The target is the bacterial transcriptional regulator YqjI: MNSQLFAGTLEMLILELVSEGPTYGYEITQQVTNRSSNEFELKEGSLYPALHKMQRKKLLKSFWREVDGRRRKYYELTIQGQKALNEKRQEWKQFSSAIDRILGAQSGLA

The starting design is a 77-residue minibinder: DEEEEEDDAANEAEISLLRFLIRYLLRLMRRIRRRIRRAARDGSAEARRFIRAARALLRRMRRMMIDGRREIRRLQQ

Backbone model:
Amino acid sequence: MNSQLFAGTLEMLILELVSEGPTYGYEITQQVTNRSSNEFELKEGSLYPALHKMQRKKLLKSFWREVDGRRRKYYELTIQGQKALNEKRQEWKQFSSAIDRILGAQSGLA
Amino acid sequence: DEEEEEDDAANEAEISLLRFLIRYLLRLMRRIRRRIRRAARDGSAEARRFIRAARALLRRMRRMMIDGRREIRRLQQ
Repeated sequence: MNSQLFAGTLEMLILELVSEGPTYGYEITQQVTNRSSNEFELKEGSLYPALHKMQRKKLLKSFWREVDGRRRKYYELTIQGQKALNEKRQEWKQFSSAIDRILGAQSGLA
Repeated sequence: DEEEEEDDAANEAEISLLRFLIRYLLRLMRRIRRRIRRAARDGSAEARRFIRAARALLRRMRRMMIDGRREIRRLQQ
């Protein structure tokens, strides 16, 4: 049993969202709220500290892009970030598969 | 000090996410228990195999919840 599955879960969530393409902080907060059906809210006051910590761990890198005449800081995965995401995906996939086998959720999720 | 304040804010978000995940696990465990009760009425060898697998999964999920609560305590220190 992988007892570390919950460690770094916020990091995994952010890595998943950023893996879909470069994105910025406000967009991340919106996606977290929407995808959790409002059951989990990630506020900007918590998000940016998490993003900065992930940059210090070299899981993310950032760059500036001009949008509507304003500079906005975008984030994207580093190679290390993609590797970390792949490892966490494997752990969660194994757990998710066990759930599907017992509950038959593939008919409702496929 | 500023780094420490950022780490505290990140920890609070992690705790909130962990609490959400624990609630989600509890809902799944209730569904699994209902499936076990239904299978117990069948009595077949296939139903017995299903029950064994489902009970093993419940034990894994209980351990995950214990680990999740321990992680919350660690982050609160």

The site includes the target's N-terminal loop around Phe6, a hydrophobic helical face running from Phe95 to Leu103, a loop carrying Glu39 and Phe40, and a more polar helical patch at Pro49, His52 and Arg56. The binder's first helix reaches all of these, while its second lies against the N-terminal loop and the hydrophobic face. All structures and binding outcomes here are computed, not measured.

## Mutant 1: E14Q/L21W/R23Y

E14Q/L21W/R23Y yields a binder predicted to grip the target about as firmly as the start. On the first helix, Gln14 still hydrogen-bonds to target backbone, at Gly8 and Leu10 instead of Thr9 and Leu10. Binder Trp21 leaves target Phe6 and Thr9 for Ala7 and Gly8, adding a backbone hydrogen bond, while Tyr23 finds no lasting partner. Gains and losses may cancel, and the start remains the working design.

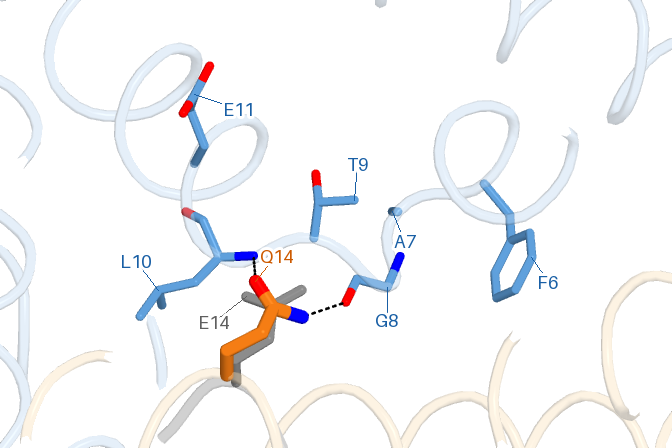
E14Q is shown with the old side chain gray, the new one orange and target residues Phe6 to Glu11 blue. These views use one predicted model apiece and draw its polar contacts as dashes; some don't hold up in repeat predictions, and the text doesn't count them.

## Mutant 2: A13R

A13R seems to hurt predicted binding badly. The small first-helix alanine only grazes target Leu10, Phe40, Leu42 and Ser46. Arginine presses against the last two and hydrogen-bonds to the target's Glu41 backbone, but other binder residues lose contacts with target Thr9, Ala50 and Arg56. A long side chain here probably wedges the helix out of place.

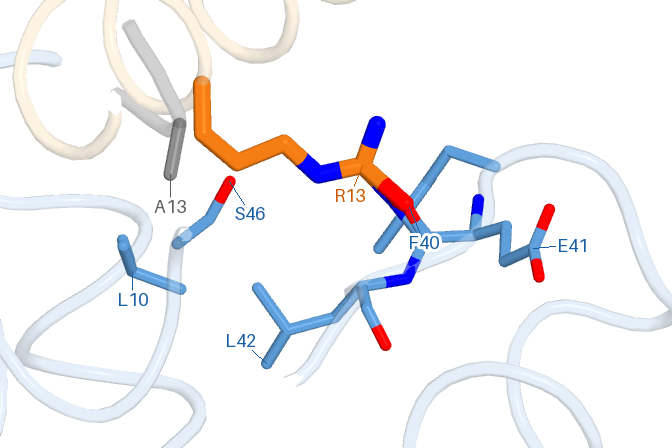
A13R is shown among target Leu10, Phe40, Glu41, Leu42 and Ser46.

## Mutant 3: M61D

For M61D, the modelled interface binds worse. Met61, on the binder's second helix, rests against target Phe95 and Ile99, which aspartate scarcely reaches. The likely cost is lost hydrophobic packing, together with a charge placed beside a nonpolar surface.

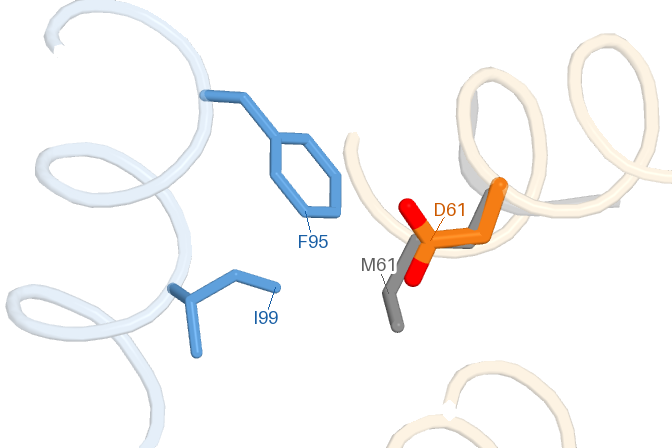
M61D is shown beside target Phe95 and Ile99.

## Mutant 4: R35W

R35W weakens predicted binding. Binder Arg35 hydrogen-bonds to the backbone of target Ile102 and Leu103, where a helix ends. Tryptophan instead lies against target Ala105, Gln106 and Leu109, and neighbouring binder residues lose contacts with target Ile99 and Leu103. The new loop contacts apparently cannot replace the hold on the helix.

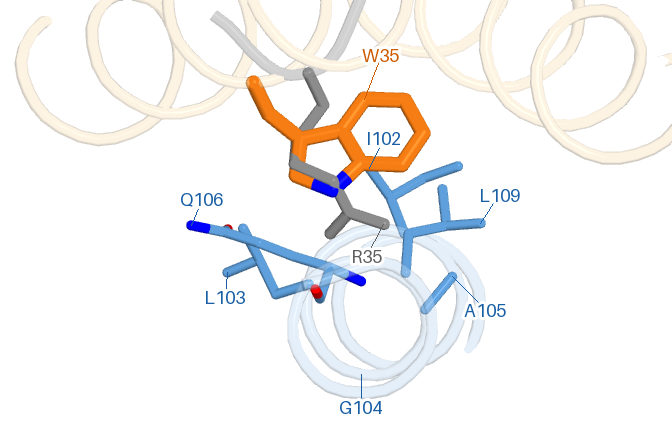
R35W is shown with target Ile102 to Gln106 and Leu109.

## Mutant 5: R60F

With R60F, the binder is predicted to bind more readily. Arg60, on its second helix, only brushes the target, whereas phenylalanine settles against target Met1, Asn2, Ser3 and Phe95. Binder Asp67 also gains a hydrogen bond to target Ser3. The ring plausibly helps by bridging the N-terminal loop and the hydrophobic face. This mutant becomes the working design.

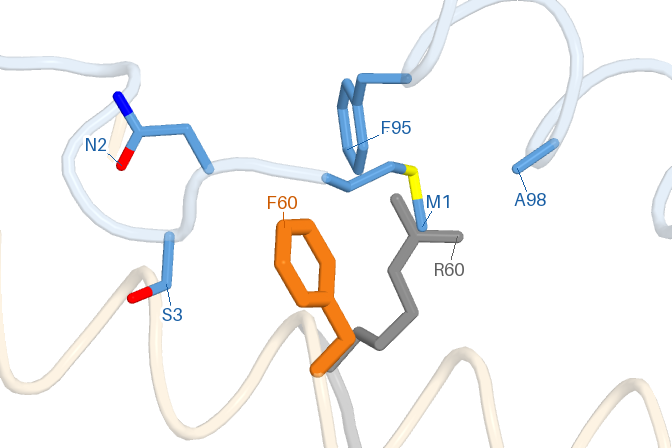
R60F is shown with target Met1, Asn2, Ser3, Phe95 and Ala98.

## Mutant 6: E6I/L18W/R63W

E6I/L18W/R63W gives a far looser predicted grip than the working design. Binder Ile6 touches target Pro49 and His52 but cannot make glutamate's hydrogen bond to His52 or salt bridge to Arg56. Binder Trp18 extends from target Phe6 onto Ala7, and position 63 stays marginal. Lost polar bonds or crowding at the N-terminal loop could be responsible.

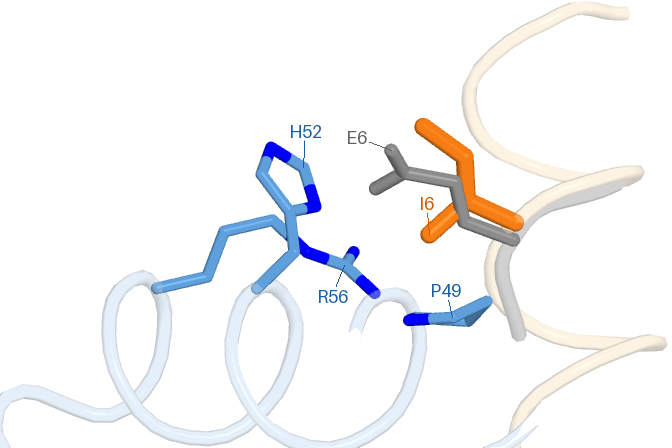
E6I is shown beside target Pro49, His52 and Arg56.

## Mutant 7: L18I/F20L/R63Q

L18I/F20L/R63Q appears to help predicted binding, and all three edits enter the working design. Binder Ile18 keeps target Phe6, and Leu20 keeps target Glu39 and Phe40. Binder Gln63 sits against target Ser3, which arginine only skimmed. Binder Ile22 also reaches target Phe6, although Arg27 loses its salt bridge to target Glu39. A closer fit at the N-terminal loop is plausible, but no single edit can take the credit.

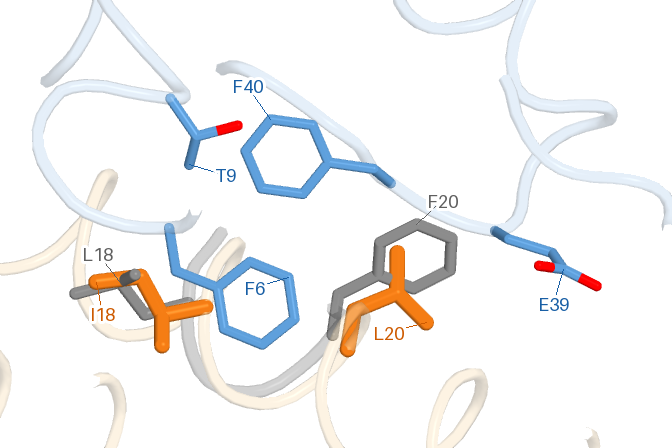
F20L and L18I are shown with target Phe6, Thr9, Glu39 and Phe40.

## Mutant 8: E6Y/L28R/D67A

For E6Y/L28R/D67A, the computed interface binds worse. Binder Tyr6 lies against target Pro49 and His52 without glutamate's polar bonds. Binder Arg28 gives up target Leu109 and brings a charge near the hydrophobic face, while Ala67 cannot hydrogen-bond to target Ser3. Any of these losses may contribute.

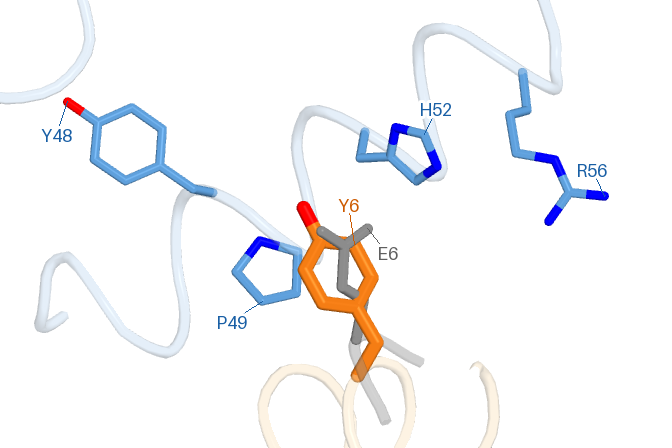
E6Y is shown with target Tyr48, Pro49, His52 and Arg56.

## Mutant 9: R31D/I32L/M64S

R31D/I32L/M64S greatly weakens predicted binding. Binder positions 31 and 32 largely let go of the target helix end at Ile102 and Leu103. Binder Met64 spans target Ser3, Leu5, Phe6 and Phe95, a space that small, polar serine hardly fills. Losing packing in both regions probably explains the size of the drop.

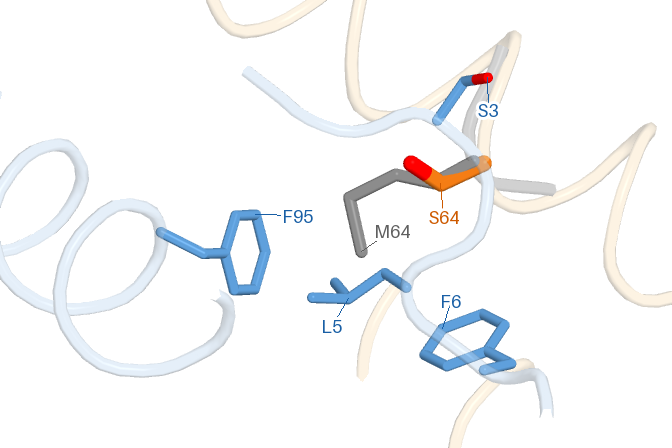
M64S is shown among target Ser3, Leu5, Phe6 and Phe95.

## Mutant 10: Y24W

With Y24W, the binder is expected to bind much as before. Its first-helix Tyr24 has no consistent partner, while tryptophan reaches target Trp92 and Phe95. The added aromatic contact brings no clear benefit, for reasons the contacts do not reveal, and the edit is not kept.

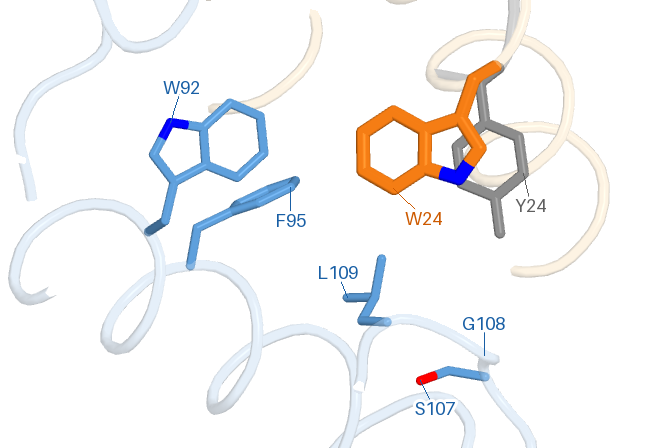
Y24W is shown with target Trp92, Phe95 and Ser107 to Leu109.

## Mutant 11: A10V/Y24W/L25N

A10V/Y24W/L25N yields about the same predicted grip, so the working design stands. Binder Val10 keeps target Pro49 and Ala50, and Trp24 this time makes no stable contact. Binder Asn25 keeps target Phe6 but loses Phe95. The salt bridges from binder Glu3 and Asp7 to target Arg56 also disappear, suggesting that they are dispensable here.

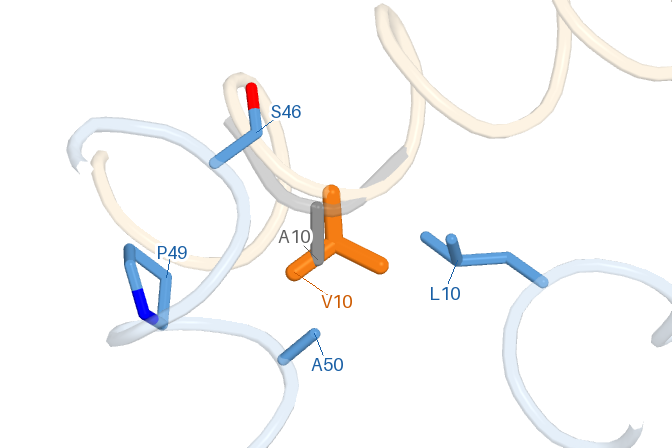
A10V is shown with target Leu10, Ser46, Pro49 and Ala50.

## Mutant 12: D7H/I18W/R35V

D7H/I18W/R35V seems to hurt modelled binding. Binder His7 loses aspartate's salt bridge to target Arg56, and nearby Glu3 and Glu6 also lose polar contacts. Binder Val35 meets target Gln106, replacing an arginine that is only loosely engaged in this working design. Binder Trp18 again spreads over target Phe6 and Ala7. Its presence in another weaker mutant suggests excess bulk, though it is not tested alone.

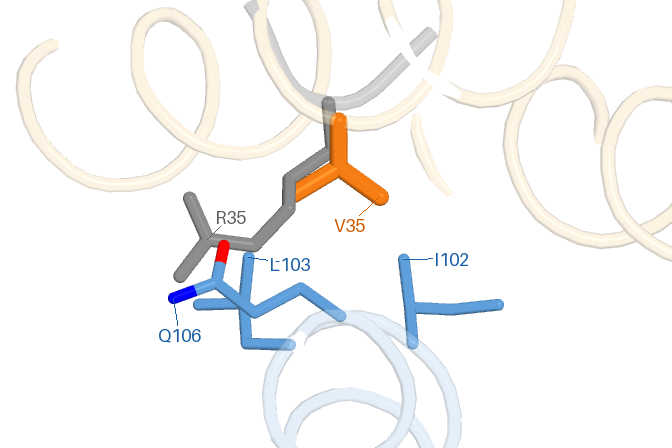
R35V is shown beside target Ile102, Leu103 and Gln106.

## Mutant 13: I22M/F50L/M64V

For I22M/F50L/M64V, the interface is predicted to bind about the same, and the edits are not kept. Binder Met22 retains target Phe6, and Leu50 retains target Ile102. Binder Val64 loses target Phe95 but holds Ser3, Leu5 and Phe6. Unlike serine, this smaller hydrophobic residue preserves the loop packing, which may be enough.

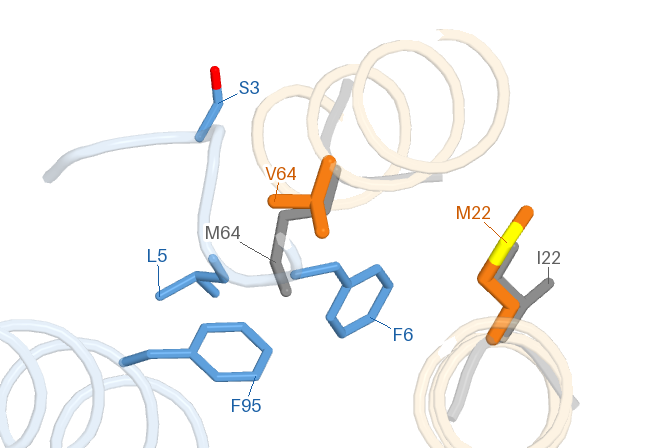
M64V and I22M are shown with target Ser3, Leu5, Phe6 and Phe95.

## Mutant 14: E6R/Y24E/F60Q

E6R/Y24E/F60Q leaves predicted binding roughly as is and is not carried forward. Binder Arg6 keeps only target Pro49, Glu24 approaches the like charge of target Glu39, and Gln60 keeps only target Met1. Binder Leu21 and Leu28 gain target Trp92 and Ile99, respectively, but the contacts do not readily explain such tolerance. Neither Glu6 nor Phe60 of the binder appears indispensable.

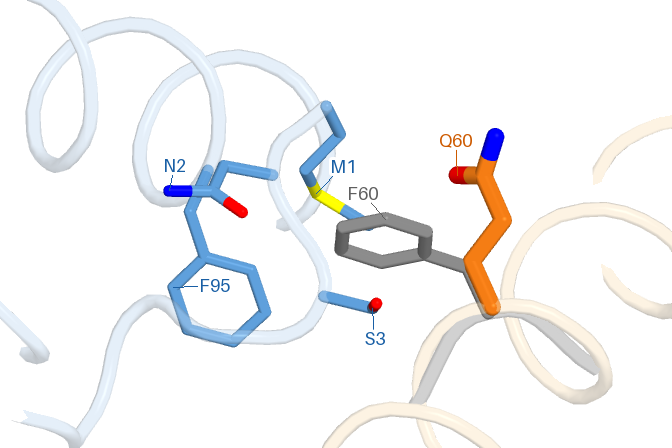
F60Q is shown with target Met1, Asn2, Ser3 and Phe95.

## Mutant 15: L20P/L25F/L28M

L20P/L25F/L28M produces a binder expected to hold the target less firmly. Its Phe25 adds target Trp92 and Leu109, and its Met28 shifts onto target Ile99 and Leu103. Binder Pro20, however, abandons target Glu39 and Phe40. Proline lacks the backbone hydrogen that a helix needs, making it the likeliest cause, though the edits are not separated.

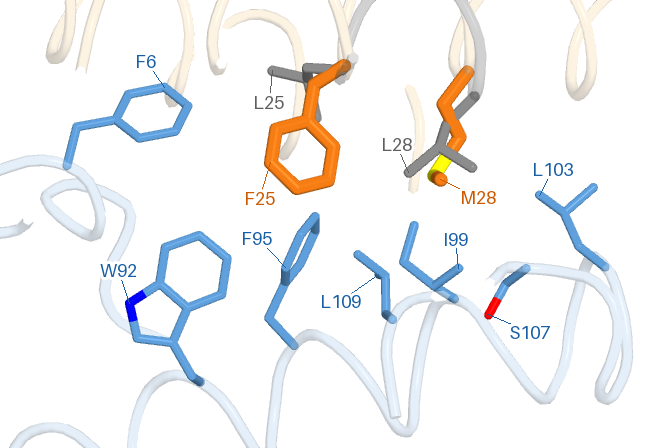
L25F and L28M are shown with target Phe6, Trp92, Phe95, Ile99, Leu103 and Leu109.

## Mutant 16: A53E

A53E looks neutral for predicted binding and is not adopted. At this second-helix position, alanine and glutamate alike only graze target Ile102. The charge is probably tolerated because it can remain in water at the rim of the interface.

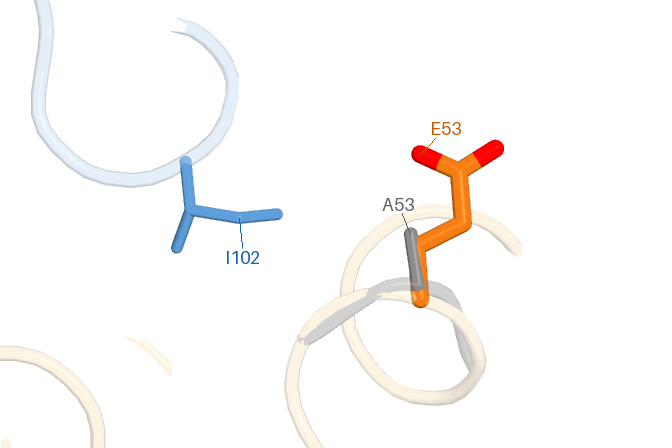
A53E is shown beside target Ile102.

## Mutant 17: S16Y/L57K/F60Y

For S16Y/L57K/F60Y, the modelled interface binds far worse. Binder Tyr16 gains fuller contact with target Phe40, and Tyr60 keeps most of phenylalanine's packing while hydrogen-bonding to the target's Asn2 backbone. Binder Lys57 loses target Ala98 and lies against Ile99 and Ile102, while binder Ala54 and Met61 also lose contacts on that face. A charge in place of leucine on this hydrophobic surface is the leading suspect, although it is not isolated.

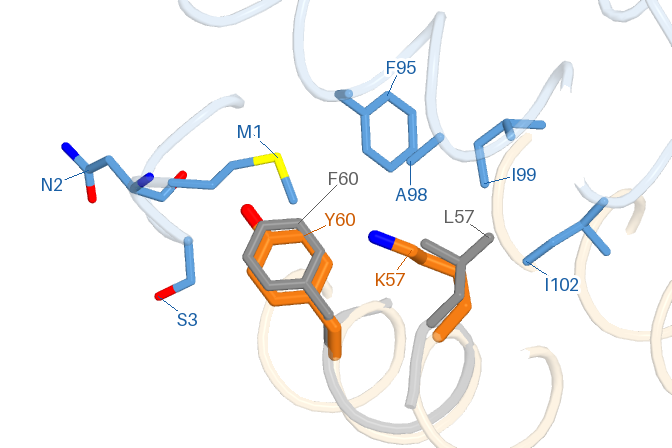
F60Y and L57K are shown with target Met1 to Ser3, Phe95, Ala98, Ile99 and Ile102.

## Mutant 18: F50L

With F50L, the binder is predicted to bind about as readily as before, and the working design stays. Binder Phe50 leans on target Ile102, whereas leucine only skims it and Arg101. Together with mutant 13, this suggests that the ring contributes little.

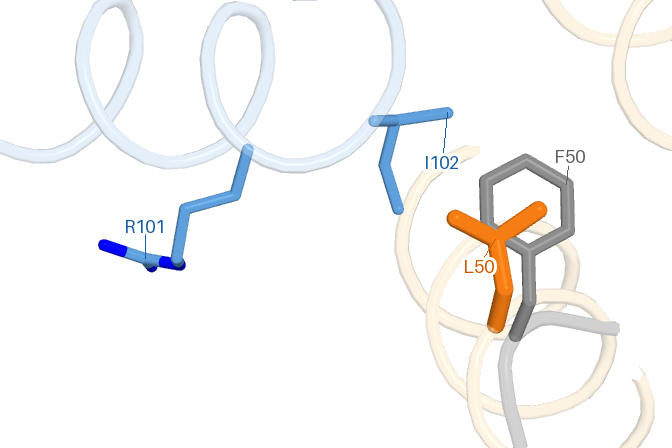
F50L is shown beside target Arg101 and Ile102.

## The resulting design and the target's preferences

The best design is mutant 7, which carries L18I/F20L/R60F/R63Q. It is predicted to bind far better than the start, with a confidently modelled interface.

Its sequence is: DEEEEEDDAANEAEISLIRLLIRYLLRLMRRIRRRIRRAARDGSAEARRFIRAARALLRFMRQMMIDGRREIRRLQQ

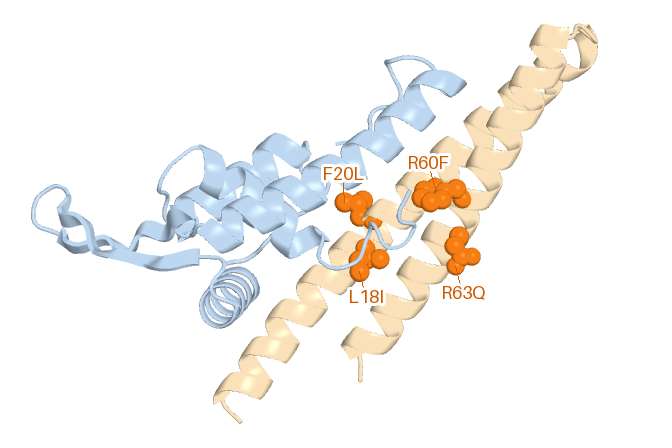
The whole final complex is shown with the target pale blue, the binder pale orange and side chains that differ from the start as orange spheres.

The predictions favor hydrophobic side chains at binder positions 57, 61 and 64, covering the target from Ile102 past Phe95 to the N-terminal loop. Phenylalanine at binder position 60 adds to this surface and is the only edit to improve predicted binding alone, although glutamine is tolerated in one combination. Binder Gln63 and Asp67 provide polar partners for target Ser3.

On the binder's first helix, the favored pattern is a small residue at 13, a hydrogen-bonding one at 14, and aliphatic residues at 17, 18, 20 and 22 facing target Phe6, Leu10 and Phe40. Arginine at 35 is preferred to tryptophan. Binder positions 24, 50 and 53 are forgiving, and individual salt bridges to target Arg56 seem optional.

The predictions argue most directly against arginine at 13, aspartate at 61 and tryptophan at 35. Combined edits also caution against tryptophan at 18, proline at 20, lysine at 57 and serine at 64. Overall, they favor preserving the existing hydrophobic fit over adding bulk to reach new contacts.